# Mutating a nanobody against profilin-1

The target was profilin-1 (pfn-1) from Caenorhabditis elegans: MSGWNAYIDTMTAAAPSIKRCAIVGAADGSVWARTEADNVFKASEEELKTFVALFNDVTQVPAKGADIEGVHYVVPRTEESLIFGKKENTGFFAVKTKSAVLIAVYEGPNEVAAQVRKAVESMQTYLNNAGY

The starting nanobody, numbered sequentially along its chain, was: EVQLVESGGGLVQPGGSLTLSCAASGFTFDDYALAWYRQAPGKKRELVAGISSGGDTVYMDSVKGRFTISRDNAKNSVYLQMNSLRAEDTAVYYCAAPRDTGLGFDYWGQGTLVTVSS

Every structure and binding effect described here was computed, not measured.

## Round 1: leucine 34 to methionine

We began in the binder's CDR1, where Leu34 had no lasting contact with the target. With methionine there, the design ranked lower, and the starting sequence remained our reference. Met34 made no lasting contact either. Two contacts appeared elsewhere, which did not explain the drop.

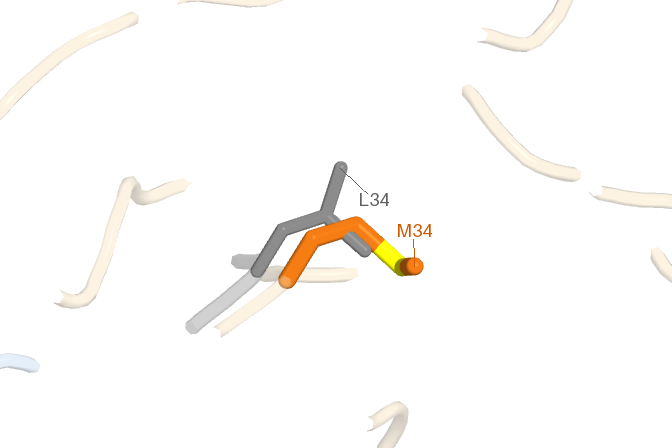
Leucine 34 to methionine, with the old side chain gray and the new one orange; target residues, blue in other close-ups, were too distant to draw. Dashes in these pictures mark polar contacts in a single prediction; only those that persist from model to model count as bonds in the text.

## Round 2: phenylalanine 105 to tyrosine

In CDR3, Phe105 rested against the target's Val74, Pro76 and Lys86. Tyrosine added just one hydroxyl group. The mutation was predicted to weaken binding severely, and the binder could no longer be placed reliably. Possibly the ring sat too snugly to admit a polar group, though no dependable contacts were available to check that.

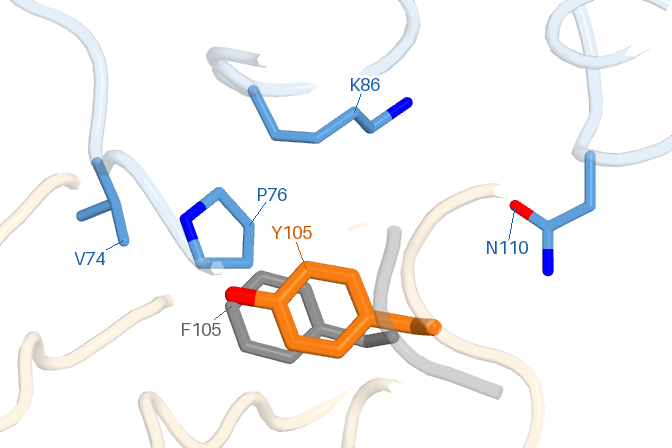
Phenylalanine 105 to tyrosine, with target Val74, Pro76, Lys86 and Asn110.

## Round 3: leucine 103 to tyrosine

In the same loop, Leu103 lay against the target's helical Asn110, Ala113, Ala114 and Arg117, and its backbone hydrogen-bonded to target Lys86. Tyrosine ranked about level with the reference and was not kept.

Of those partners, Tyr103 retained only Ala114 and Arg117. Meanwhile, binder Tyr32, Ser52 and Ser53 gained contacts with target Arg77, Ala63 and Pro62, respectively, so gains and losses may have cancelled.

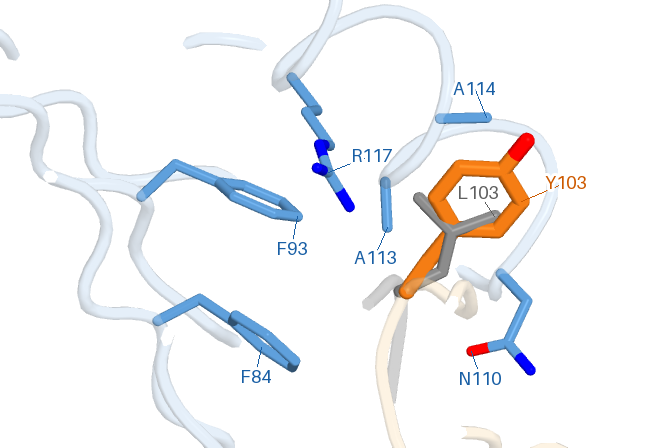
Leucine 103 to tyrosine, with target Phe84, Phe93, Asn110, Ala113, Ala114 and Arg117.

## Round 4: isoleucine 51 to valine, serine 52 to glycine, leucine 103 to tyrosine

Next, the same tyrosine came with two CDR2 mutations. Binder Ile51 had only grazed target Val74, while Ser52 had hydrogen-bonded to the backbone of target Ala63. The combination ranked far higher and became the reference.

Val51 and Gly52 made only glancing contacts, and Tyr103 lay against target Phe93 and Arg117. Elsewhere, binder Ala33 gained a backbone-to-backbone hydrogen bond with target Pro76, Ser53 bonded to the backbone of target Ala63, and Tyr32 met target Arg77. Since tyrosine alone had changed little, the smaller CDR2 residues probably mattered, perhaps by letting the loops settle closer. No single mutation could take the credit.

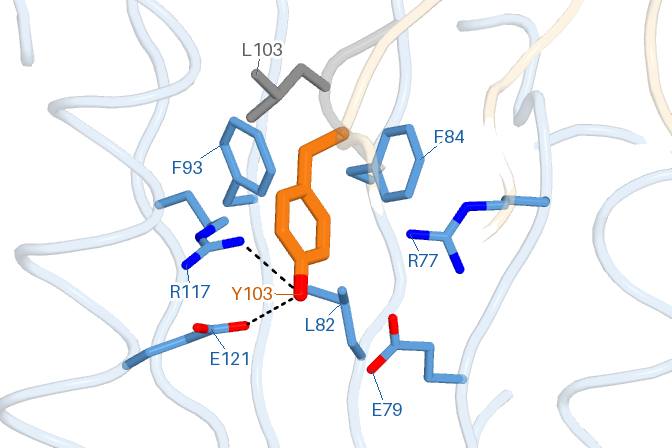
Leucine 103 to tyrosine, among target residues including Arg77, Phe84, Phe93 and Arg117.

## Round 5: aspartate 31 to tyrosine, valine 58 to methionine

Binder Asp31 scarcely reached target Pro62, whereas Val58 lay across the target's strand residues His72, Tyr73 and Val74. This pair probably ranked lower, and the reference stood.

Tyr31 contacted target Pro62 and Arg77 and hydrogen-bonded to Thr78. Met58 touched target Val74 and Lys87 but not His72 or Tyr73, and binder Leu47 and Pro98 also lost some packing. A compact, branched valine may have fitted the strand better, although the two mutations were never separated.

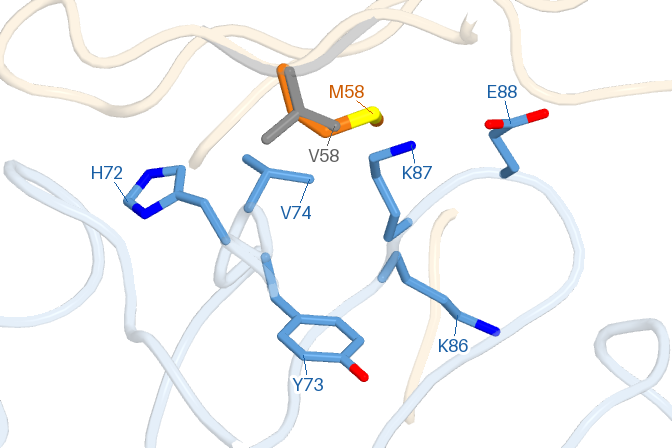
Valine 58 to methionine, with target residues including His72, Tyr73, Val74 and Lys87.

## Round 6: aspartate 31 to threonine, leucine 34 to methionine, glycine 55 to aspartate

Here binder Asp31 and Gly55 just brushed target Pro62 and Ala63, respectively, and Leu34 had no stable partner on the target. Together, the mutations were predicted to strengthen binding, and all three were carried forward.

The contacts stayed essentially the same and offered no explanation. Met34 alone had ranked lower, so either its effect depended on context or its companions outweighed it.

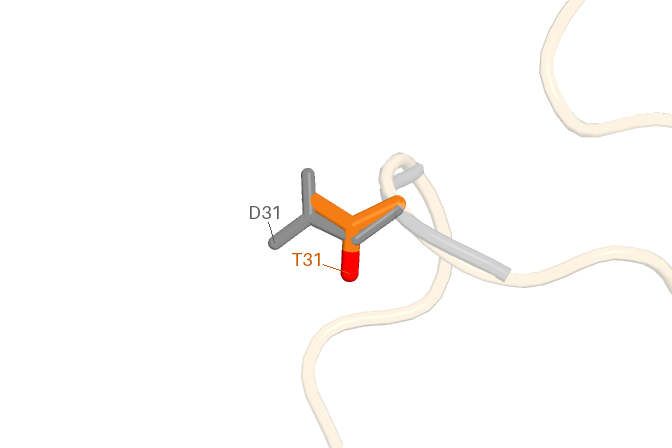
Aspartate 31 to threonine, with no target residue near enough to draw.

## Round 7: glycine 54 to alanine

Gly54, in CDR2, lightly touched target Pro62 and Ala63. Adding a methyl group left the ranking about the same, so the reference held. Ala54 settled against target Ala63, but binder Tyr59 lost its backbone hydrogen bond to target Lys87, plausibly an even trade.

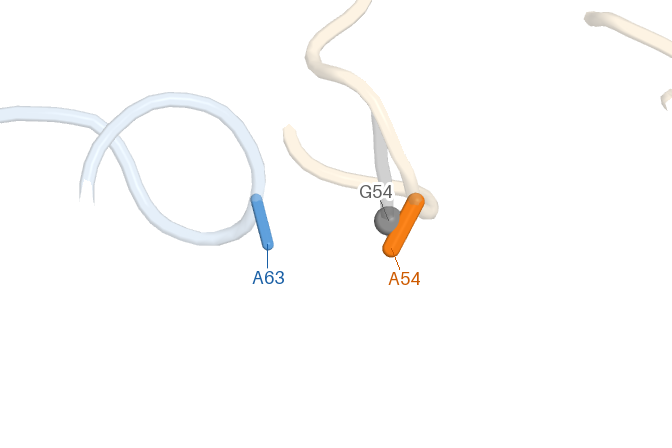
Glycine 54 to alanine, beside target Ala63.

## Round 8: arginine 99 to lysine, aspartate 100 to proline, threonine 101 to glutamate

This stretch of CDR3 hydrogen-bonded through its backbone, Arg99 and Asp100 to target Arg77 and Thr101 to target Arg117. The triple mutant ranked lower and was set aside.

Lys99 and Pro100 kept their bonds, but Glu101 only skimmed target Arg77, Glu79 and Arg117. Farther away, binder Val58, Tyr59 and Asp61 lost contacts with target Lys87 and Glu88. Proline's rigidity, or a new negative charge near target Glu79, may have shifted the binder.

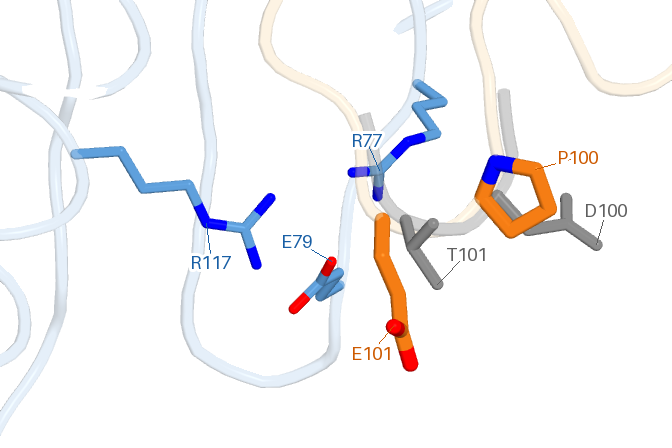
Aspartate 100 to proline and threonine 101 to glutamate, with target Arg77, Glu79 and Arg117.

## Round 9: serine 53 to threonine, arginine 99 to lysine

Binder Ser53 sat against target Pro62 and hydrogen-bonded to the backbone there and at Ala63, while Arg99 bonded to target Arg77. Predicted binding hardly moved, and neither mutation was kept. All these contacts survived, presumably because threonine preserved the hydroxyl and position 99 bonded through its backbone.

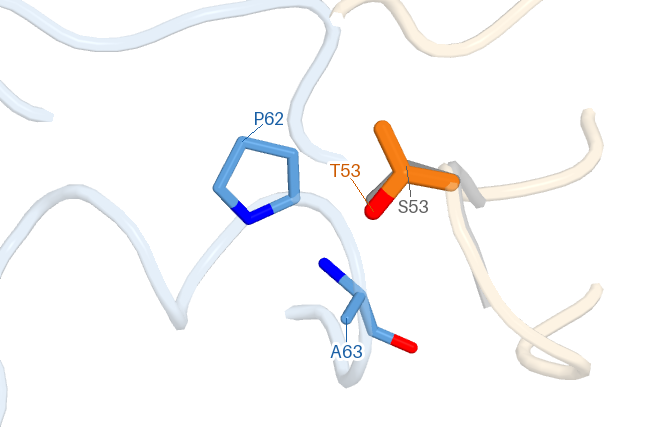
Serine 53 to threonine, with target Pro62 and Ala63.

## Round 10: serine 53 to threonine, glycine 54 to alanine, threonine 101 to serine

Two familiar mutations facing target Pro62 and Ala63 were now joined by one at binder Thr101, whose backbone bonded to target Arg117. This design ranked slightly higher and took over as the reference.

Thr53 and Ser101 reproduced their predecessors' contacts, and Ala54 only grazed target Ala63. The contacts did not account for the small gain.

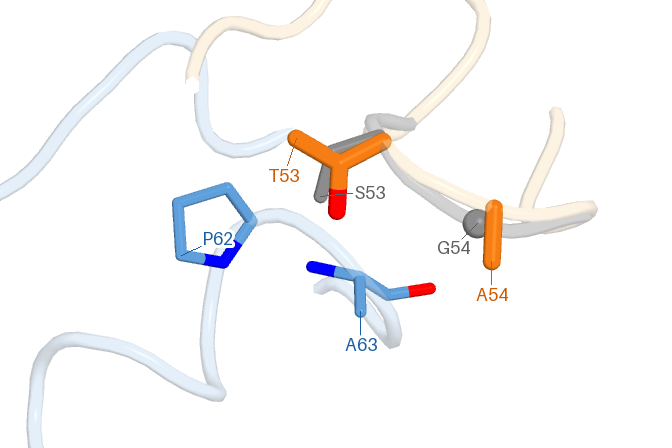
Serine 53 to threonine and glycine 54 to alanine, with target Pro62 and Ala63.

## Round 11: aspartate 55 to glycine, aspartate 100 to glutamate, serine 101 to threonine

Binder Asp55 brushed target Ala63, and the backbones of Asp100 and Ser101 bonded to target Arg77 and Arg117, respectively. The result was roughly a tie, leaving the reference in place.

Gly55 had no stable contact, Glu100 kept its bond, and Thr101 lost the one to target Arg117. Other bonds disappeared too, but new packing, including binder Tyr103 against target Leu82, may have compensated.

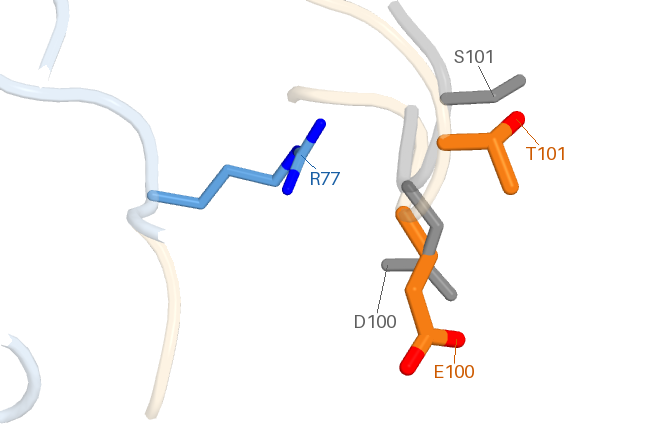
Aspartate 100 to glutamate and serine 101 to threonine, with target Arg77.

## Round 12: alanine 33 to isoleucine

Back in CDR1, Ala33 nestled against target Pro76, and their backbones shared a hydrogen bond. Isoleucine ranked far lower and was discarded. No trustworthy binding arrangement emerged. Most likely, such a close approach left no room for a bulky, branched side chain.

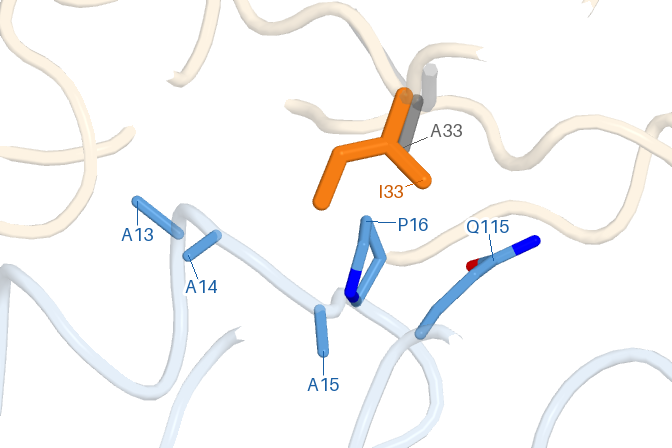
Alanine 33 to isoleucine, with the old binder overlaid on the new pose, beside target Ala13, Ala14, Ala15, Pro16 and Gln115.

## Round 13: aspartate 56 to tyrosine

Asp56, in CDR2, leaned on target Lys64 and His72 and hydrogen-bonded to the histidine. Tyrosine made little difference to predicted binding, so aspartate stayed.

Tyr56 lay against target Lys64, Gly65 and Tyr73 and bonded to the backbone of that tyrosine, while other contacts came and went. The site apparently accepted either set of interactions.

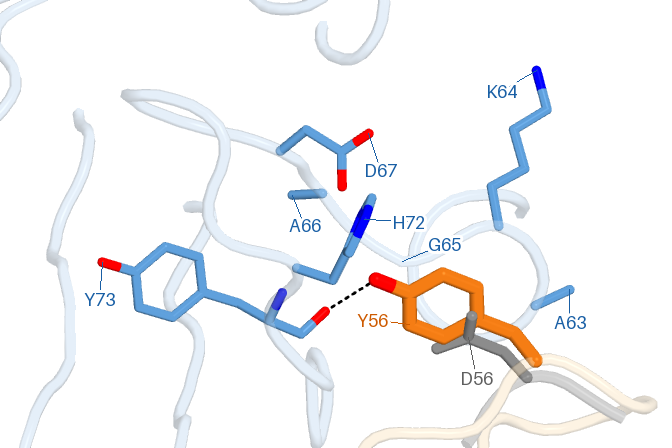
Aspartate 56 to tyrosine, with target residues including Lys64, Gly65, His72 and Tyr73.

## Round 14: threonine 53 to serine, alanine 54 to glycine, arginine 99 to lysine

Binder Thr53 bonded to target Pro62 and Ala63, Ala54 skimmed the latter, and the Arg99 backbone bonded to target Arg77. With all three mutated, the design ranked about even with the reference and did not replace it.

Those hydrogen bonds persisted, which may explain the tie. Binder Tyr103 also exchanged target Arg117 for Phe93 and Asn110.

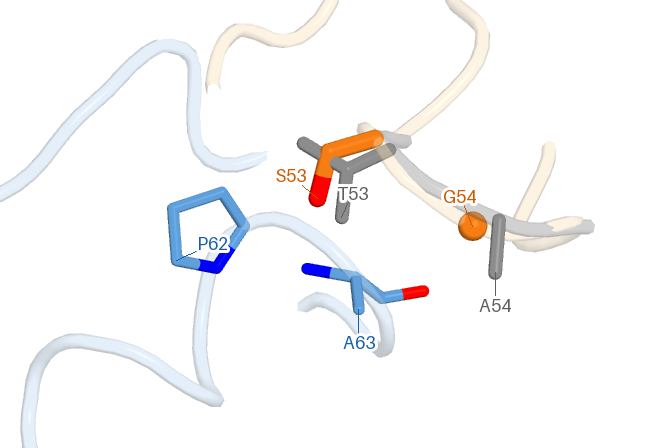
Threonine 53 to serine and alanine 54 to glycine, with target Pro62 and Ala63.

## The mutations carried forward

The best design came from round 10 and ranked far higher than the start, with a confidently predicted interface. It carried Thr31, Met34, Val51, Gly52, Thr53, Ala54, Asp55, Ser101 and Tyr103.

Its sequence was: EVQLVESGGGLVQPGGSLTLSCAASGFTFDTYAMAWYRQAPGKKRELVAGVGTADDTVYMDSVKGRFTISRDNAKNSVYLQMNSLRAEDTAVYYCAAPRDSGYGFDYWGQGTLVTVSS

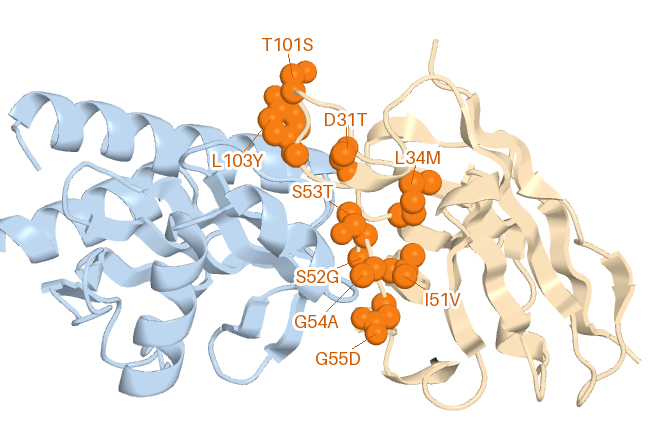
The whole complex, with the target pale blue, the binder pale orange and side chains that differ from the start as orange spheres.

So what did this target want? Around its Val74 and Pro76, the predictions favored a close nonpolar fit from the binder: a small Ala33, a Phe105 ring without a hydroxyl, and probably a compact Val58. In CDR2 they favored Val51 and Gly52, introduced together with Tyr103 in CDR3, and accepted serine or threonine at 53 for bonding to the target's backbone.

The backbone of binder residues 99 to 102 engaged target Arg77 and Arg117, and conservative changes at 99 to 101 were tolerated. A large side chain at 103 covered the target's helix, and position 56 took either aspartate or tyrosine. Binder Leu47 and residues 59 to 61 met target Lys87 and Glu88 but were never varied.

The predictions argued most strongly against isoleucine at 33 and tyrosine at 105, and less strongly against the combination containing Pro100 and Glu101.